Designing an antibody against a GIY-YIG nuclease

The target is a GIY-YIG nuclease family protein from Bacteroidota, or possibly a single domain of one. The site of interest spans a helix and the strands and loops nearby.

The target sequence is: MNSPLPYCVYILFSEKDYLLYIGFTANLKKRIETHNAGGNKSTAYRRPLQLIFCEYYIFEQDARKREKYFKTTMGKKAIKLMLAGTLEKLGYKSFQTIKLSILHEDE

The starting antibody Fv, with its heavy chain (HC) and light chain (LC), is: VH: EVQLVESGGGLVQPGGSLRLSCAASGFSIRRYAIHWVRQAPGKGLEWVARISPSEGTTRYADSVKGRFTISADTSKNTAYLQMNSLRAEDTAVYYCARNGPTITGVPTGFEYWGQGTLVTVSS VL: DIQMTQSPSSLSASVGDRVTITCRASQDIYHFLFDLLAWYQQKPGKAPKLLIYWASTLQSGVPSRFSGSGSGTDFTLTISSLQPEDFATYYCQQSGNGIWTFGQGTKVEIK

Predicted starting complex, target first:
Amino acid sequence: MNSPLPYCVYILFSEKDYLLYIGFTANLKKRIETHNAGGNKSTAYRRPLQLIFCEYYIFEQDARKREKYFKTTMGKKAIKLMLAGTLEKLGYKSFQTIKLSILHEDE
Amino acid sequence: EVQLVESGGGLVQPGGSLRLSCAASGFSIRRYAIHWVRQAPGKGLEWVARISPSEGTTRYADSVKGRFTISADTSKNTAYLQMNSLRAEDTAVYYCARNGPTITGVPTGFEYWGQGTLVTVSS
Amino acid sequence: DIQMTQSPSSLSASVGDRVTITCRASQDIYHFLFDLLAWYQQKPGKAPKLLIYWASTLQSGVPSRFSGSGSGTDFTLTISSLQPEDFATYYCQQSGNGIWTFGQGTKVEIK
């Protein structure tokens, strides 16, 4: 059955490293099953994960452009503004927060 | 490693009370709901109760509602099942269980189980 | 309340047989992308073991001879080639309405 908005850009939050994963799929159900079972190389060691955002598009290229945008510096700034309440509740860590944590562990 | 260990089972008279404990390790019960599931001798599985400290919610099966109370002490990483007004039909092995991880927030199934503790309600 | 009915209550089978167990929910248990149906295996004196969740997603470490199918109200657990270690009781479970309900179980015995 075809969805009226078949192309999805989604964001996962990692409960292990407190960072995000930005993905694109034409089948969100199967992609979520794969992530949850540890079948995605980029996220397997970052489990548990939580789905925190979806956008849906009619045209694949629009969705892929959106995914690419979210992976840029400006896109990540936009995500922090869009999802500010969600990320605060979940304890989202910026790149700078992780760098500081790594330095303290090395001591 | 995730582990769940039940304790507190034993023999009790009808109308009596008993408190079961479920000690968790390898995860925080602040993050994951704990369930109780029971199995009468020779019978099938019956879900009993759920507590979610993060949601601040509890749920009960109709068969135990008003008689059983589930609670958690997050500082001890332990859930409890207080069983009052016990009946012969409450005789069962009581398991505690936890869901596996869920990306969508909807349940996946009970991935982790304890070994069970036997409760016998008999004169 | 959602009732869960398994069929059959018991069956006898030989090693290598294809075994099919069905589970019927009294109402739809679909929520946000998934049917909230799990399958468990239980051996005497042991806690249940999760085999399948979300109707068809195989739990990590479970052999691929186990598969789940179905949607809405009708679900099936299939064992493609029964092994000696598969003789056990199997339960379905729904979690679609804030209450967790098990089927009555299906005992799989050696023929």

The target's helix presents Leu28, Lys29, Ile32, Glu33, His35 and Asn36. Strands contribute Leu49, Gln50 and Leu51, while Glu15 and Pro48 lie in loops. Antibody residues carry HC or LC throughout, and numbering runs sequentially along each chain. Every structure and binding outcome here is computed, with nothing measured in a lab. Each mutant is built from and compared with the reference, the best design so far.

What happens with HC Ile103Ser + LC Phe34Trp? This mutant is predicted to bind much more weakly, and no reliable pose emerges. In the reference, HC Ile103 in CDR-H3 rests against target Ile32, His35, Asn36 and the Leu49 to Leu51 stretch, while its backbone hydrogen-bonds to Asn36 and Leu51. LC Phe34 in CDR-L1 lies along target Lys29, Ile32 and Glu33. Serine may offer too little nonpolar surface, or tryptophan too much bulk.

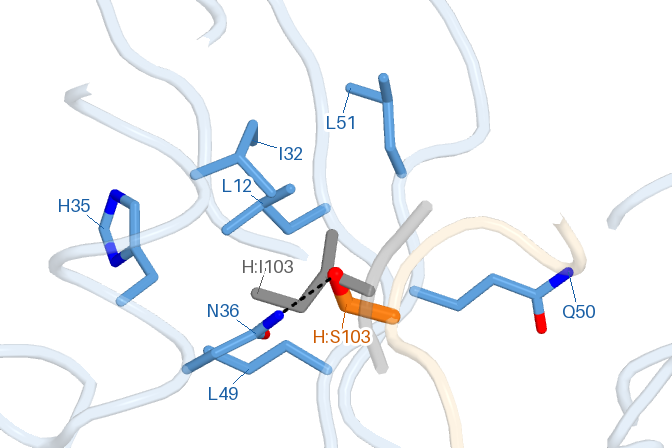
HC Ile103Ser near target Ile32, Asn36 and Leu51, with the old side chain gray, the new one orange and target residues blue. Here and below, any dashes link polar atoms that lie close in one sampled model; the text counts only contacts that most of the models share.

How does HC Thr102Ser + HC Ile103Val fare? It is predicted to bind more tightly and becomes the reference. HC Ser102 only grazes target Asn36 and Leu49, as threonine did. HC Val103 gives up His35 and Gln50 but keeps Ile32, Asn36, Leu49, Leu51 and the backbone hydrogen bonds. A shorter branched side chain may seat more comfortably, though the contacts alone do not explain the gain.

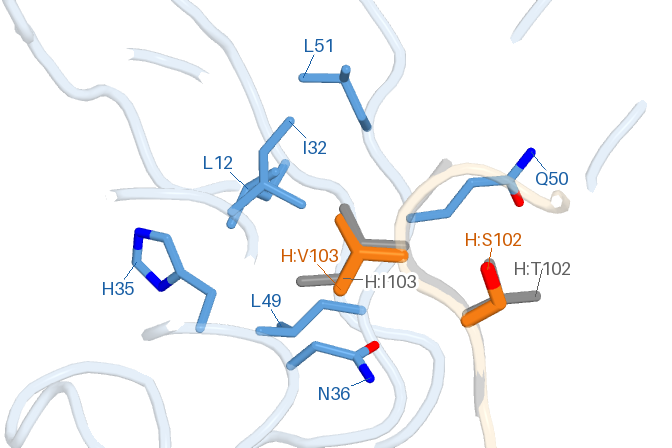
HC Thr102Ser + HC Ile103Val beside target Ile32, Asn36, Leu49 and Leu51.

What about LC Leu33Gly + LC Tyr53Phe? Predicted binding is far weaker, with no dependable placement of the antibody. LC Leu33 normally leans on target Leu28, and the framework residue LC Tyr53 hydrogen-bonds to target Asn36. Glycine removes the former's side chain and phenylalanine the latter's hydroxyl, so either loss could be responsible.

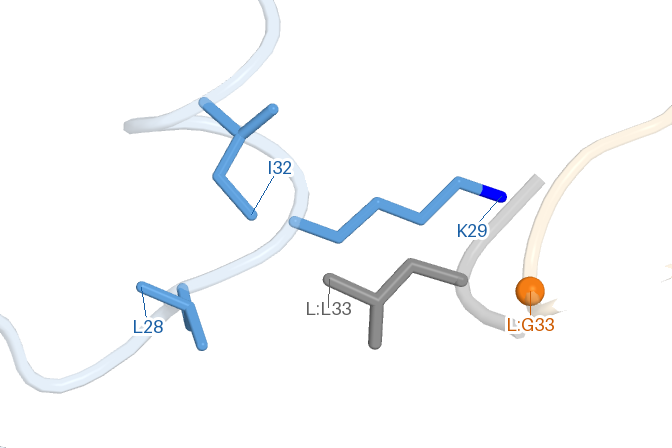
LC Leu33Gly next to target Leu28, Lys29 and Ile32.

Where does LC Phe34Gln + LC Ser56Arg lead? The pair is predicted to bind much more weakly, and its pose is uncertain. LC Ser56 in CDR-L2 only brushes target Glu33, so arginine might in principle reach that acid. But glutamine replaces the LC Phe34 ring with a flexible polar group, plausibly a poor cover for target Ile32.

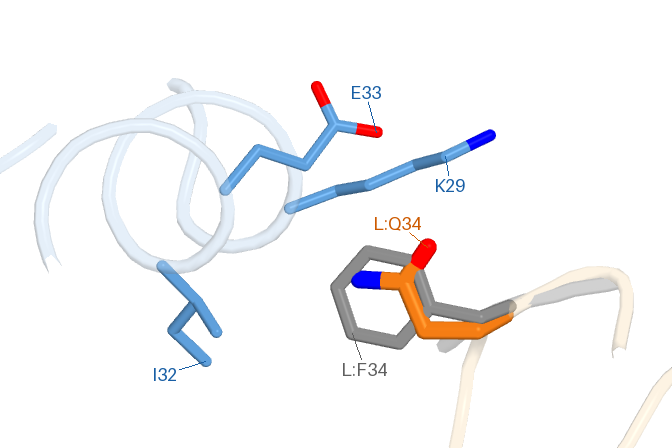
LC Phe34Gln overlaid on the reference pose, with target Lys29, Ile32 and Glu33.

What does HC Ser102Ile + HC Val103Lys do? It too is predicted to bind far more weakly, without a credible pose. HC Val103 sits among target Ile32, Leu49 and Leu51, where burying a lysine's charge would probably be costly. Isoleucine also adds bulk where HC Ser102 made only light contact.

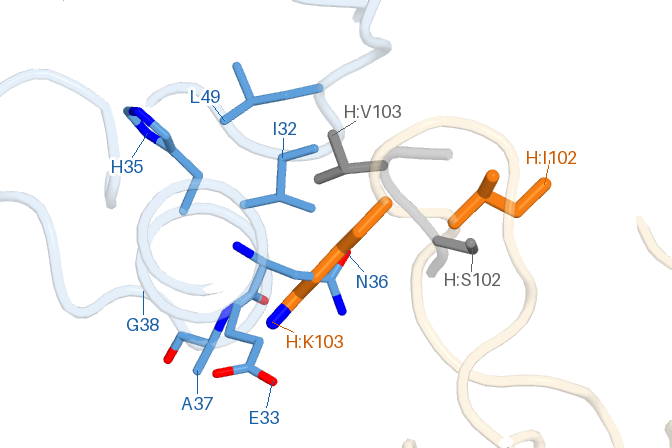
HC Ser102Ile + HC Val103Lys overlaid on the reference pose, near target Ile32, Asn36 and Leu49.

How does HC Val103Ile + LC Tyr30Ser compare? The mutant is predicted to bind more weakly, so the reference stays. Isoleucine regains target His35 and Gln50 and keeps the backbone hydrogen bonds, but no longer packs against Leu51. LC position 30 has no lasting target contact with either side chain. This fits a preference for valine at HC 103, although the light-chain substitution could act indirectly.

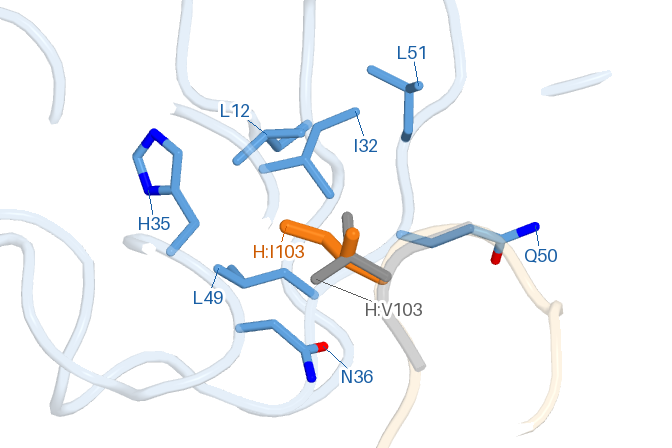
HC Val103Ile among target Ile32, His35, Gln50 and Leu51.

What comes of HC Thr104Val + LC Trp100Tyr? This one is predicted to bind more tightly, and both substitutions carry forward. HC Thr104 met target Ile32, whereas valine reaches Leu51 as well. Trading a hydroxyl for a methyl keeps the shape and should suit these nonpolar neighbors. LC position 100 in CDR-L3 makes no persistent contact before or after, leaving its share unknown.

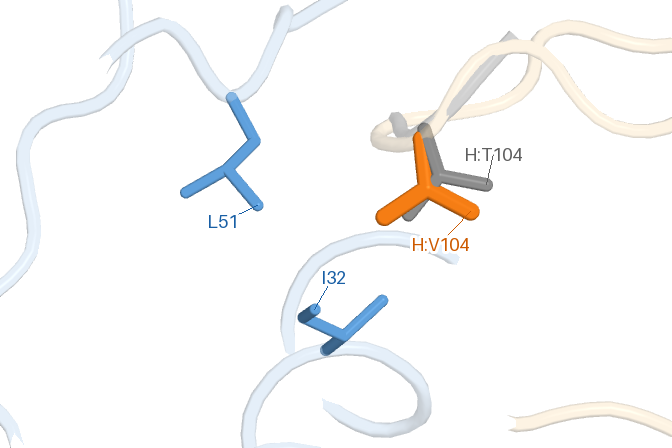
HC Thr104Val with target Ile32 and Leu51.

And LC Tyr30Gln + LC Phe32Trp + LC Leu36Ala? The trio is predicted to bind more tightly and takes over as the reference. LC Phe32 touched target Leu51 in the starting design but has no stable contact by this stage. The larger tryptophan ring spans target Leu28, Ile32 and Leu51, bridging helix and strand. That is the likeliest explanation, since LC positions 30 and 36 remain without regular contacts, but the substitution is never tested alone.

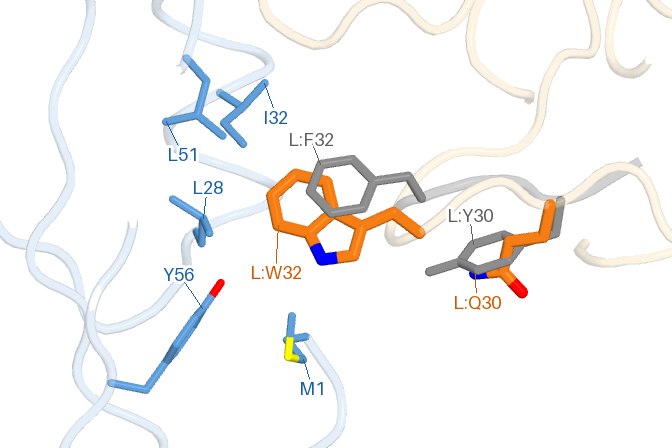
LC Tyr30Gln + LC Phe32Trp, shown with target Leu28, Ile32, Leu51 and Tyr56.

What is the effect of HC Tyr32Trp + LC Phe34Tyr + LC Tyr53His? Binding is predicted to be much weaker, and no pose can be trusted. HC Tyr32 in CDR-H1 only skims target Pro48, so the light-chain changes are more obvious suspects. Tyrosine adds a hydroxyl to the ring lying on the target helix, and the shorter histidine may not reach target Asn36 as LC Tyr53 does.

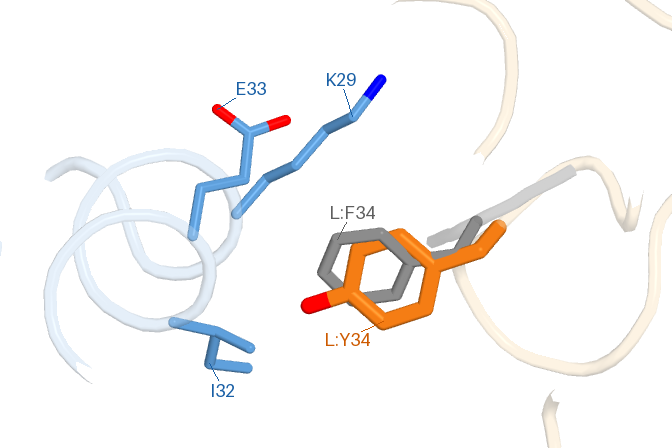
LC Phe34Tyr overlaid on the reference pose, beside target Lys29, Ile32 and Glu33.

How about HC Tyr32Phe + HC Val104Ile + LC Tyr53Lys? It is predicted to bind more weakly. HC Ile104 meets target Ile32 and Leu51 just as valine does, but LC Lys53 only grazes target Asn36, losing the hydrogen bond. HC Phe32 drops the faint contact with target Pro48, and LC Trp32 comes off target Ile32. The missing bond may matter, as may crowding by the larger isoleucine.

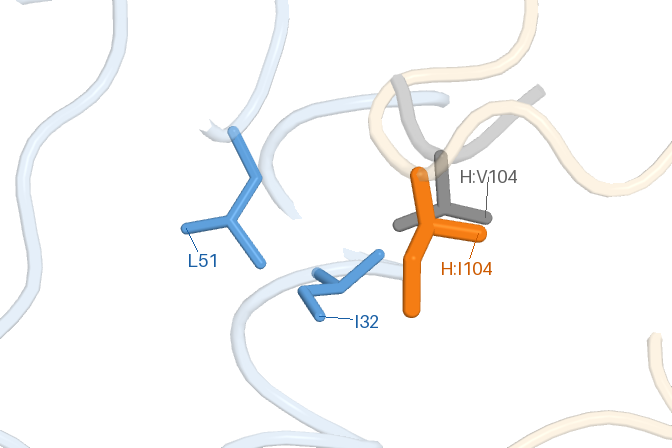
HC Val104Ile alongside target Ile32 and Leu51.

What follows from HC Pro101Tyr + HC Ser102Trp + LC Leu33Phe? The mutant is predicted to bind far more weakly and finds no convincing pose. In the reference, the HC Pro101 backbone hydrogen-bonds to target Asn36, and LC Leu33 nestles against target Leu28 and Lys29. Losing proline's rigidity while adding large rings may reshape CDR-H3 or crowd the interface.

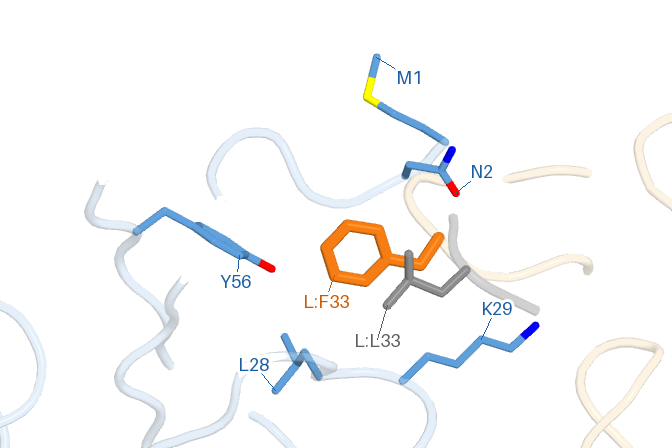
LC Leu33Phe near target Leu28, Lys29 and Tyr56.

What happens with HC Thr108Tyr + LC Leu33Phe? Again the prediction is much weaker binding. LC Phe33 keeps target Leu28 and Lys29 and adds a backbone hydrogen bond to Lys29, while HC position 108 still only brushes target Asn36. Elsewhere, HC Pro101 gains packing with target Pro48, and LC Thr57 with target Glu33. However, the salt bridge from HC Arg31 to target Glu15 disappears, along with the HC Pro101 bond to Asn36 and the HC Val103 packing against Leu51. The added bulk seems to shift the antibody, buying local contacts at the expense of more valuable ones.

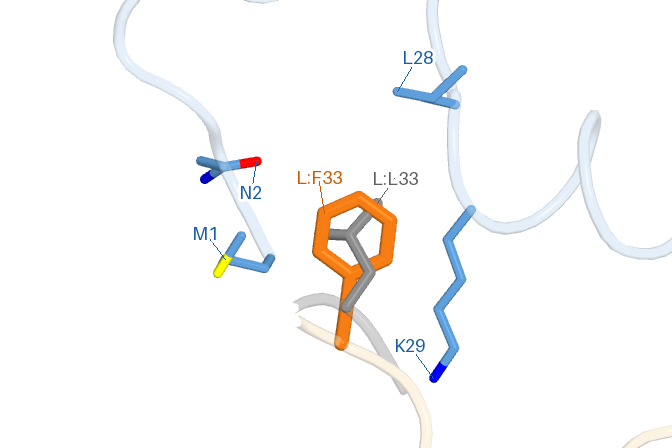
LC Leu33Phe with target Met1, Asn2, Leu28 and Lys29.

How does HC Arg31Phe + HC Val104Ala turn out? It is predicted to bind much more weakly. Phenylalanine cannot form the salt bridge to target Glu15 and finds no lasting contact instead. HC Ala104 loses target Leu51 and scarcely reaches Ile32. HC Val103 also lets go of Leu51, and LC Trp32 of Ile32, suggesting that these nonpolar residues support one another.

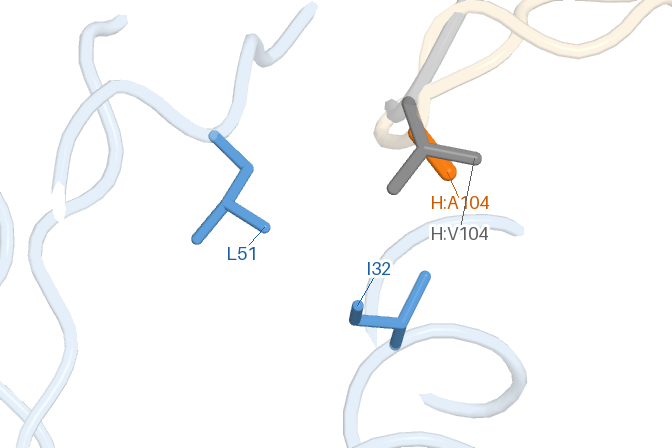
HC Val104Ala facing target Ile32 and Leu51.

What about HC Pro101Met + HC Val103Ala? Far weaker binding is predicted, with no reliable pose. Both positions hydrogen-bond to the target through their backbones, which other amino acids could do in principle. But methionine probably loosens the loop, and alanine may leave a gap against target Ile32, Leu49 and Leu51.

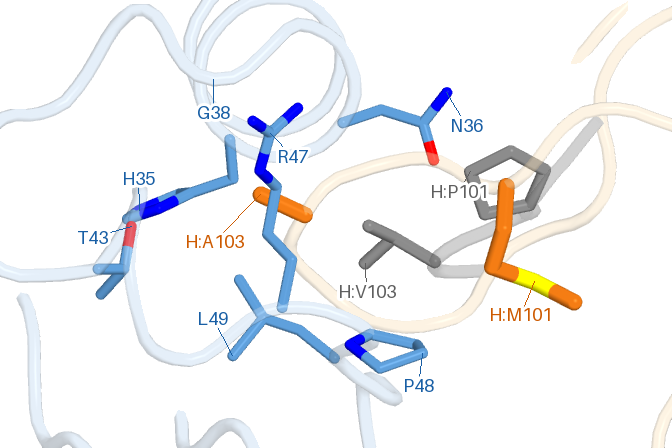
HC Pro101Met + HC Val103Ala overlaid on the reference pose, near target Asn36, Pro48 and Leu49.

The best design overall therefore carries HC Thr102Ser + HC Ile103Val + HC Thr104Val and LC Tyr30Gln + LC Phe32Trp + LC Leu36Ala + LC Trp100Tyr. It is predicted to bind much more tightly than the start, with a confidently modelled interface.

Its sequence is: VH: EVQLVESGGGLVQPGGSLRLSCAASGFSIRRYAIHWVRQAPGKGLEWVARISPSEGTTRYADSVKGRFTISADTSKNTAYLQMNSLRAEDTAVYYCARNGPSVVGVPTGFEYWGQGTLVTVSS VL: DIQMTQSPSSLSASVGDRVTITCRASQDIQHWLFDALAWYQQKPGKAPKLLIYWASTLQSGVPSRFSGSGSGTDFTLTISSLQPEDFATYYCQQSGNGIYTFGQGTKVEIK

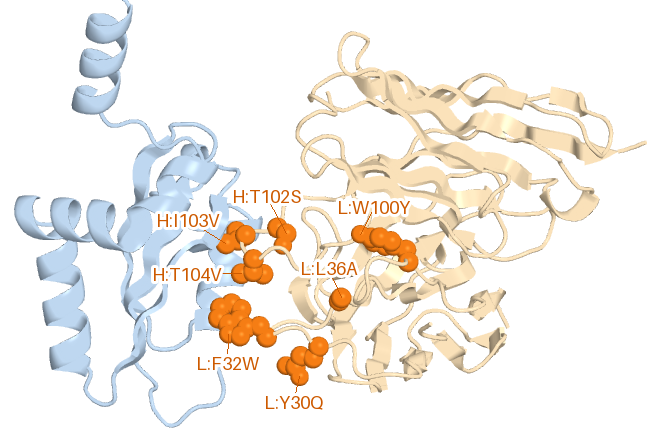
The whole final complex, with the target pale blue, the antibody pale orange and side chains that differ from the start as orange spheres.

The predictions favor close nonpolar cover over target Leu28, Ile32, Leu49 and Leu51, supplied by compact valines at HC 103 and 104 and a broad tryptophan at LC 32. LC Leu33, LC Phe34 and LC Trp54 add packing along the helix. They also favor keeping the polar links: the HC Pro101 and HC Val103 backbones and LC Tyr53 to target Asn36, the HC Val103 backbone to target Leu51, HC Arg31 to target Glu15, and LC Thr57 to target Glu33.

Since substitutions always come in groups, individual blame remains an inference. Still, the predictions argue against polar or tiny side chains at HC 103, alanine at HC 104, and extra bulk at HC 101, HC 102 or LC 33. Every mutant that replaces LC Phe34 or LC Tyr53 is also predicted to bind more weakly, so both are best left in place.